# A nanobody against an alphaproteobacterial toxin

The target is a toxin from Alphaproteobacteria, possibly a single domain of it: MKSIKYARQANADLEDITDYTARTWGAQQAKKYIREIRAQVASIANGDAVYQPLQVARSGMFKCRVNRHLVIFEQTNDEIRIIRILHEAMDVPRQITS

The starting nanobody is: QVQLQESGGGLVQAGGSLRLSCAASGSVFIILEDDWDRQAPGKQRELVATIFEQGKSVYADSVKGRFTISRDNAKNTVYLQMNSLKPEDTAVYYCNAILRDSRGKLVDYWGQGTQVTVSS

Predicted structure:
Amino acid sequence: MKSIKYARQANADLEDITDYTARTWGAQQAKKYIREIRAQVASIANGDAVYQPLQVARSGMFKCRVNRHLVIFEQTNDEIRIIRILHEAMDVPRQITS
Amino acid sequence: QVQLQESGGGLVQAGGSLRLSCAASGSVFIILEDDWDRQAPGKQRELVATIFEQGKSVYADSVKGRFTISRDNAKNTVYLQMNSLKPEDTAVYYCNAILRDSRGKLVDYWGQGTQVTVSS
Repeated sequence: MKSIKYARQANADLEDITDYTARTWGAQQAKKYIREIRAQVASIANGDAVYQPLQVARSGMFKCRVNRHLVIFEQTNDEIRIIRILHEAMDVPRQITS
Repeated sequence: QVQLQESGGGLVQAGGSLRLSCAASGSVFIILEDDWDRQAPGKQRELVATIFEQGKSVYADSVKGRFTISRDNAKNTVYLQMNSLKPEDTAVYYCNAILRDSRGKLVDYWGQGTQVTVSS
């Protein structure tokens, strides 16, 4: 099972998702949604998830959907590194290059 | 192989304060999320507060501004500071932890609950 590391911006993305969901739908929905995201990340690390190459990058980045968000990550033999967690409506190439 | 031990419950007068603790022991790898739920007699269990791995906290509207969840990672312990207590806060309080086990799977653990009684 690969180790999991979150980039600083991925942690900020999680905080933003938490805040928005809690303000809009309440604390219970925020708890549920964050658990779904973390469960999908664990599935990527275990090799149980289905994911696609991210076509806009040469670095071997991947995307994996969870509900209305995309988990953007890199991986090695030993590690996955979560780069961003972006809403499906966002312009992914623009969000990654900045 | 993880155990959650709750403490700090009891009887308190309205307007008073209590601090609940939930200590995790055993084969604890990474605690991703801790929360406190409560269940009053004849009511469904409801979420009170959650603290996430990165330290962000969310609260039920009924306790916002009065309760504070916090975590001491060195002790694997989560606290619920309850101020300005009301009779409506009377319930059994349960702690919950989401951990990543040695295989990387997310596992839920629950404590046995601690009684909080707020008298008028």

The site is mostly helical, taking in target residues from Asn11 to Ala22 and from Ala27 to Asn46, along with Met1, Lys2 and Ile4 at the N-terminus. Numbering runs sequentially along each chain, without an antibody scheme. All structures and effects on binding are computational judgments from a prediction model, and none is measured.

Each variant makes one swap in the parent sequence, the best design so far, and is compared with it. The first parent has no reliably predicted pose on the toxin.

## The three binding loops

Swapping Glu53 to Asp in CDR2 leaves the modelled interaction about the same. The charge stays while the side chain shortens, and neither version settles into a dependable pose.

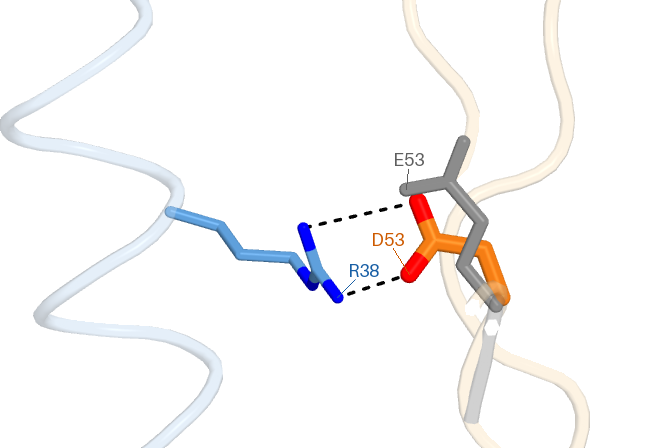
Glu53 to Asp near target Arg38, with the old side chain gray, the new one orange and target residues blue. The close-ups each come from a single predicted structure, whose polar contacts are dashed; the text counts only contacts that most of the models share.

With Leu32 to Glu in CDR1, expected binding is essentially unchanged. The glutamate packs against target Arg38 and forms a salt bridge with it, but this plausible charge pair brings no overall gain, and leucine stays.

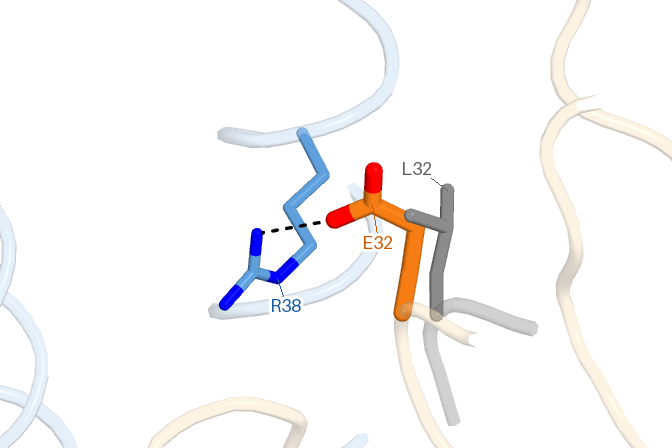
Leu32 to Glu beside target Arg38.

Gly104 to Val in CDR3 makes no real difference to the modelled interaction. A branched, nonpolar side chain here leaves the placement of the nanobody as uncertain as before.

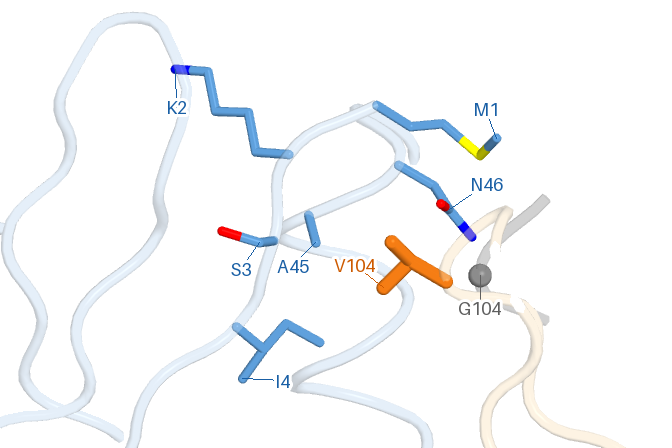
Gly104 to Val, with target Met1, Lys2, Ile4 and Asn46.

## Binder positions near the target's Lys31 and Arg35

The variant with Asp35 to Asn in CDR1 is expected to be a weaker binder. Neither pose is trustworthy, so contacts cannot explain this. The swap keeps the shape but removes a negative charge, which may matter opposite a basic patch.

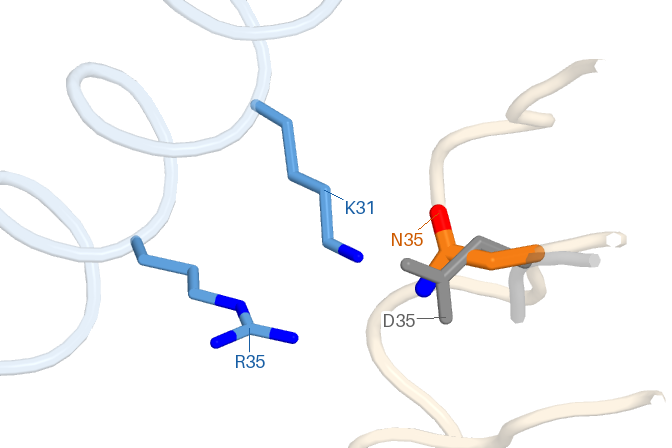
Binder Asp35 to Asn near target Lys31 and Arg35.

When Asp35 goes to Glu, the modelled interaction also gets weaker, again without a reliable pose. Since glutamate keeps the charge, the two variants together suggest that this position needs both an acid and a short reach.

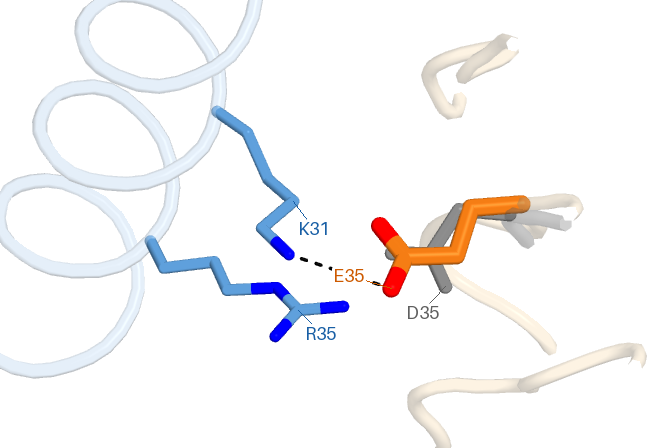
Binder Asp35 to Glu near target Lys31 and Arg35.

Ile98 to Lys in CDR3 weakens the modelled interaction. The pose remains unresolved, though an added positive charge could be unwelcome near the target's lysine and arginine. The starting design is still the parent sequence.

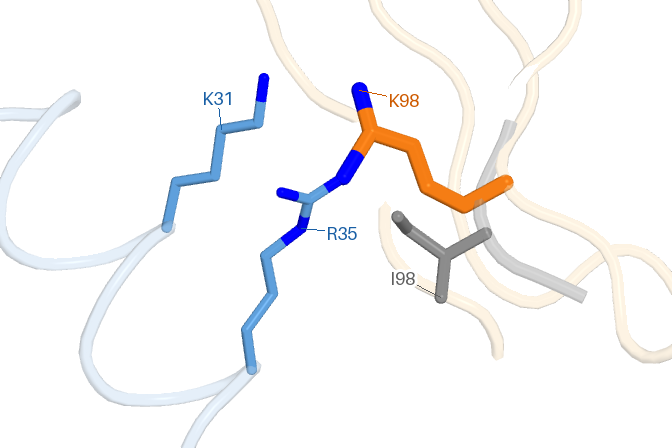
Ile98 to Lys near target Lys31 and Arg35.

## CDR3 and the flanks of CDR2

With Gly104 to Asn, the modelled interaction gets stronger. The nanobody now has a defined pose, in which the asparagine hydrogen-bonds to the backbone of target Lys2. Neither glycine nor valine offers a polar side chain, so the amide probably helps anchor the loop. This variant becomes the parent sequence.

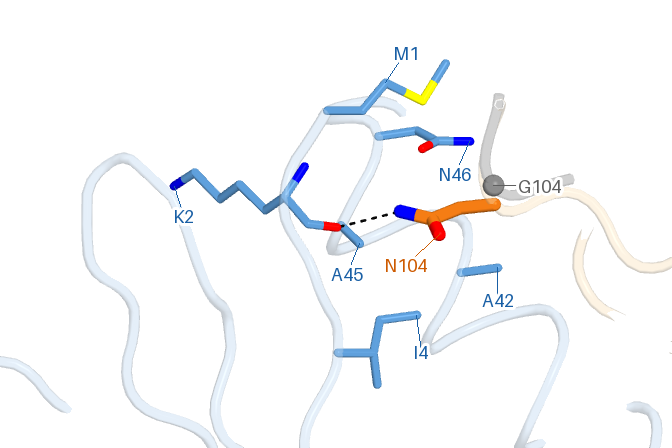
Gly104 to Asn, with target Met1, Lys2, Ile4 and Asn46.

Thr50 to Asn in CDR2 gives what is expected to be a weaker binder. Threonine only grazes target Lys31, and asparagine makes no lasting contact. Elsewhere, binder Glu33 gains a salt bridge to target Arg38 and binder Asn96 a hydrogen bond to target Arg35, while binder Val58 leaves target Ala22. The interface may have shifted unfavorably despite those new polar contacts, and the swap is dropped.

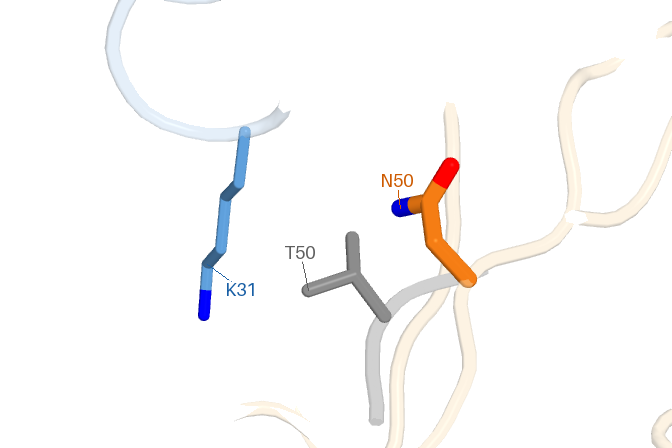
Thr50 to Asn beside target Lys31.

For Asp101 to Gly in CDR3, the modelled interaction holds level. Neither residue touches the toxin consistently. Binder Asn104 picks up packing against target Ile4, without a net benefit.

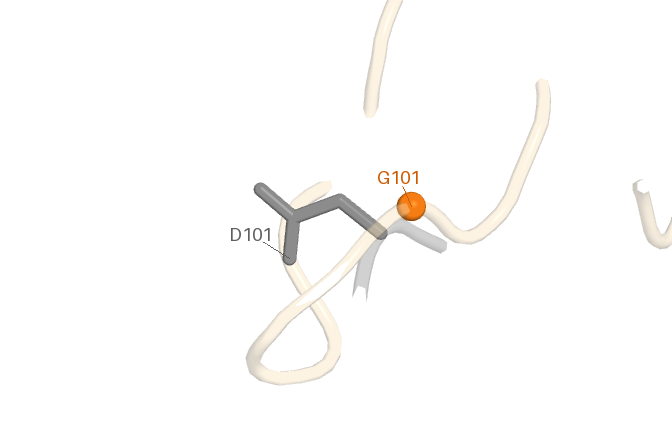
Asp101 to Gly, with no target residue close enough to draw.

Changing Leu106 to Met in CDR3 leaves predicted binding much as it was. Both residues lie against target Arg38 and Ala39. Methionine also reaches target Arg35, and binder Glu33 now packs on target Lys31, yet either nonpolar side chain seems adequate.

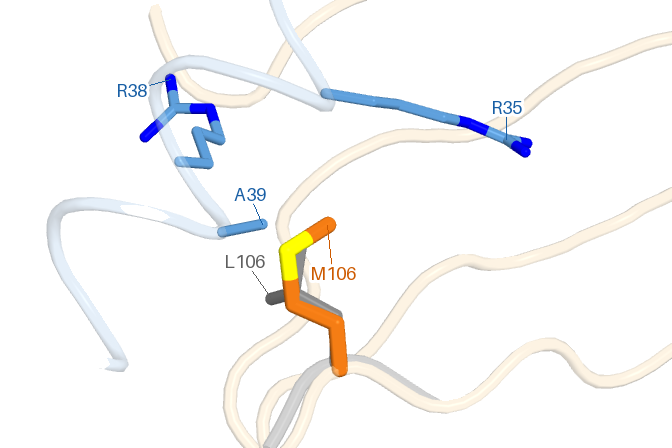
Leu106 to Met against target Arg35, Arg38 and Ala39.

Tyr59 to His in CDR2 neither strengthens nor weakens the modelled interaction appreciably. Each ring merely brushes target Ala27. Binder Lys56 gains packing on target Glu15 while binder Gln54 loses its hydrogen bond to target Arg38, changes that may offset each other.

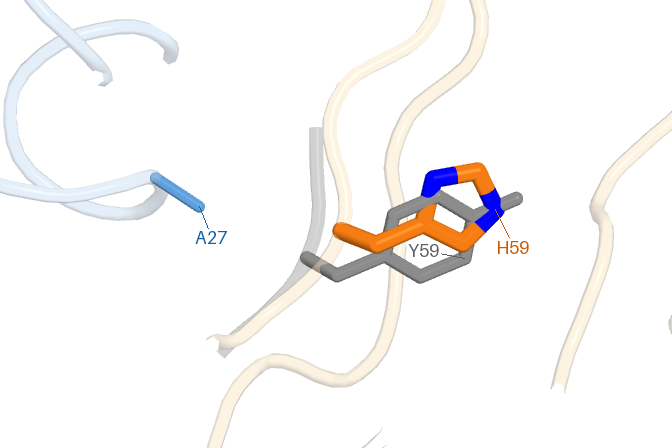
Tyr59 to His near target Ala27.

After Arg103 to Ser in CDR3, the nanobody is expected to bind about as well as before. Packing on target Met1 disappears, but the hydrogen bond to target Asn46 survives because it comes from the binder's backbone. None of these swaps is kept, so the parent sequence still carries only Asn104.

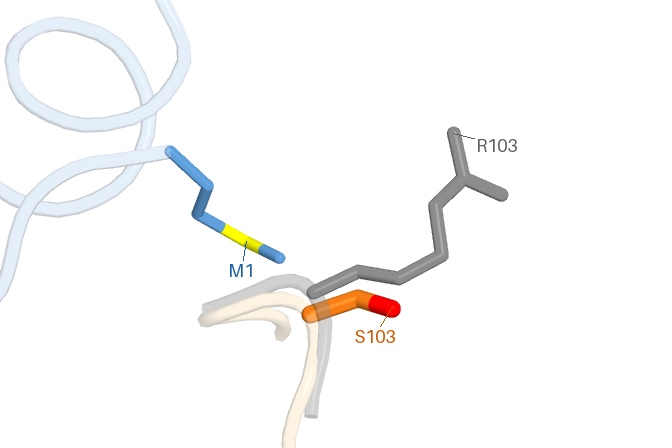
Arg103 to Ser near target Met1.

## The helical face and the loops around it

Ile98 to Phe makes the modelled interaction much stronger. Both residues pack on target Arg35, but with phenylalanine that arginine also gains salt bridges from binder Glu33 and Asp35, plus packing from Glu33. An aromatic face suits arginine's flat, charged group and may hold it where the acids can reach it. A lysine at position 98 would tend to repel it, which fits the earlier result. Phe98 joins the parent sequence.

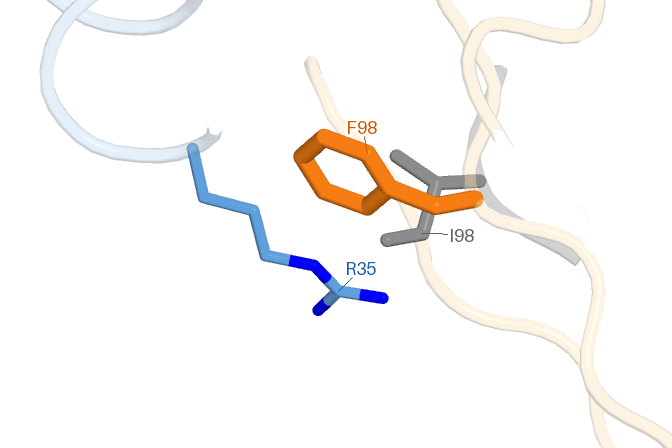
Ile98 to Phe against target Arg35.

Replacing Gln54 with Thr in CDR2 has little effect on expected binding. Glutamine packs on target Glu15 and hydrogen-bonds to target Arg38. Threonine keeps the former contact and trades the hydrogen bond for packing on target Asn11, apparently an even exchange, so glutamine remains.

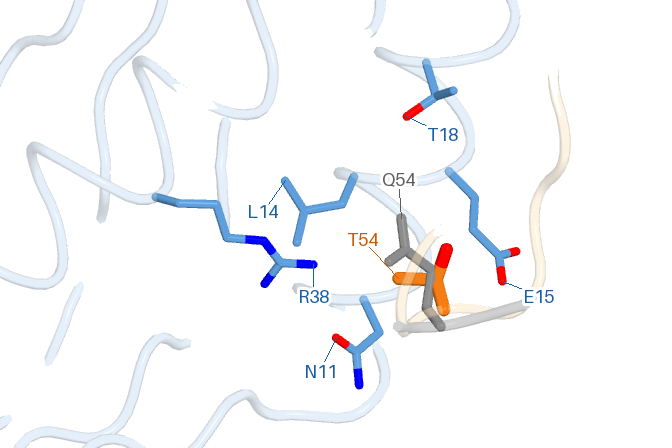
Gln54 to Thr, with target Asn11, Glu15 and Arg38.

The modelled interaction stays steady with Arg103 to Gly, which is not kept. As with serine, the contact with target Met1 goes and the backbone hydrogen bond to target Asn46 remains. The side chain here appears dispensable.

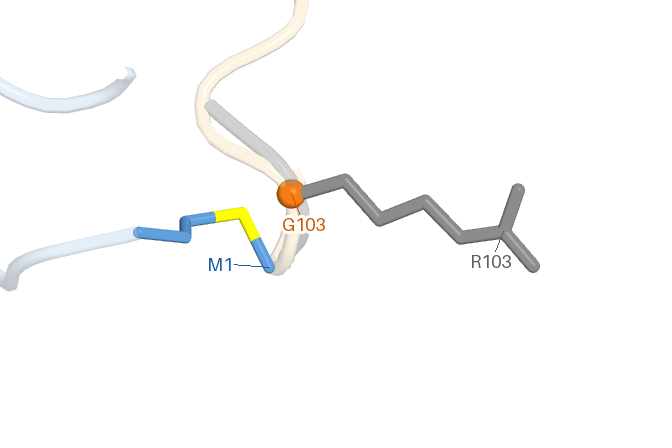
Arg103 to Gly near target Met1.

With Gln54 to Tyr, the nanobody is expected to be a stronger binder. Tyrosine packs along target Asn11, Leu14 and Glu15 and hydrogen-bonds to target Thr18. It gives up the bond to target Arg38, and two other packing contacts go: binder Phe52 with target Lys31, and binder Lys56 with target Glu15. A broad ring with a polar tip seems to outweigh these losses, and Tyr54 is carried forward.

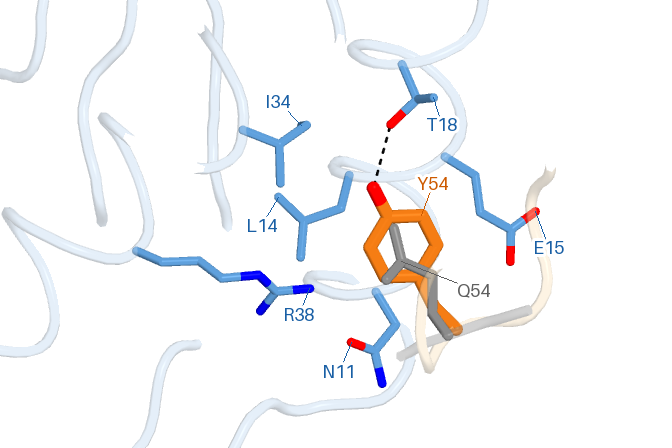
Gln54 to Tyr, with target Asn11, Leu14, Glu15 and Thr18.

Going from Tyr54 to Trp, the modelled interaction gets weaker. Tryptophan still packs on target Leu14 and Glu15 and reaches target Ile34, but loses the Asn11 contact and the hydrogen bond to Thr18. Tyrosine's shape and hydroxyl probably matter more than ring size, and it stays.

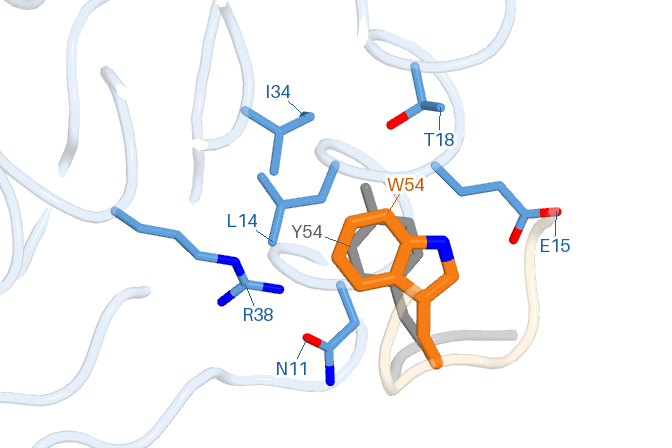
Tyr54 to Trp, with target Leu14, Glu15, Thr18 and Ile34.

Asp34 to Met in CDR1 leaves the modelled interaction roughly unchanged and is not adopted. Although it sits between two acids that engage the toxin, neither residue at this position makes a persistent contact.

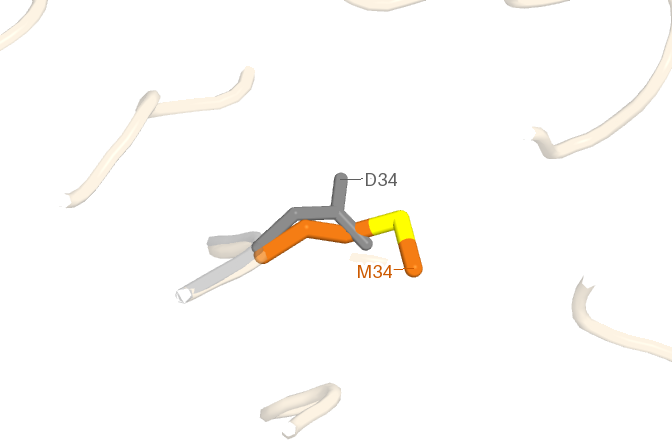
Binder Asp34 to Met, with no target residue close enough to draw.

## The assembled interface

The best design combines Gly104 to Asn, Ile98 to Phe and Gln54 to Tyr. It has a confidently predicted interface and is expected to be a much stronger binder than the start.

Its sequence is: QVQLQESGGGLVQAGGSLRLSCAASGSVFIILEDDWDRQAPGKQRELVATIFEYGKSVYADSVKGRFTISRDNAKNTVYLQMNSLKPEDTAVYYCNAFLRDSRNKLVDYWGQGTQVTVSS

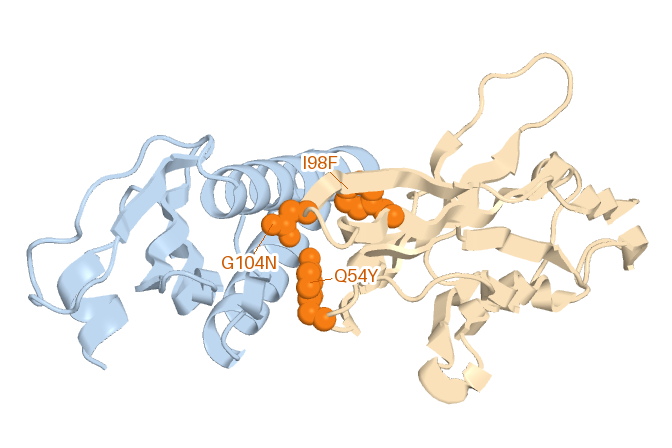
The final complex, with the target pale blue, the binder pale orange and side chains that differ from the start as orange spheres.

The predictions favor a binder organized around target Arg35, with an aromatic ring at position 98 against it and binder Glu33, Asp35 and Asp108 forming salt bridges to it. Binder Asp35 also pairs with target Lys31. On the neighboring helix they favor tyrosine at 54, which combines packing with a hydrogen bond to target Thr18. At 104 they favor a small amide, which in the final model bonds to the backbone of target Lys2 and to Asn46.

Around these anchors, binder Glu53 pairs with target Arg38 and binder Lys56 with target Asp19, while binder Leu32, Leu47, Phe52, Val58, Arg100 and Leu106 supply packing. Positions 34, 59, 101 and 103 tolerate the swaps tried. The predictions argue against lysine at 98, asparagine at 50, tryptophan in place of Tyr54, and either neutralizing or lengthening the binder's Asp35.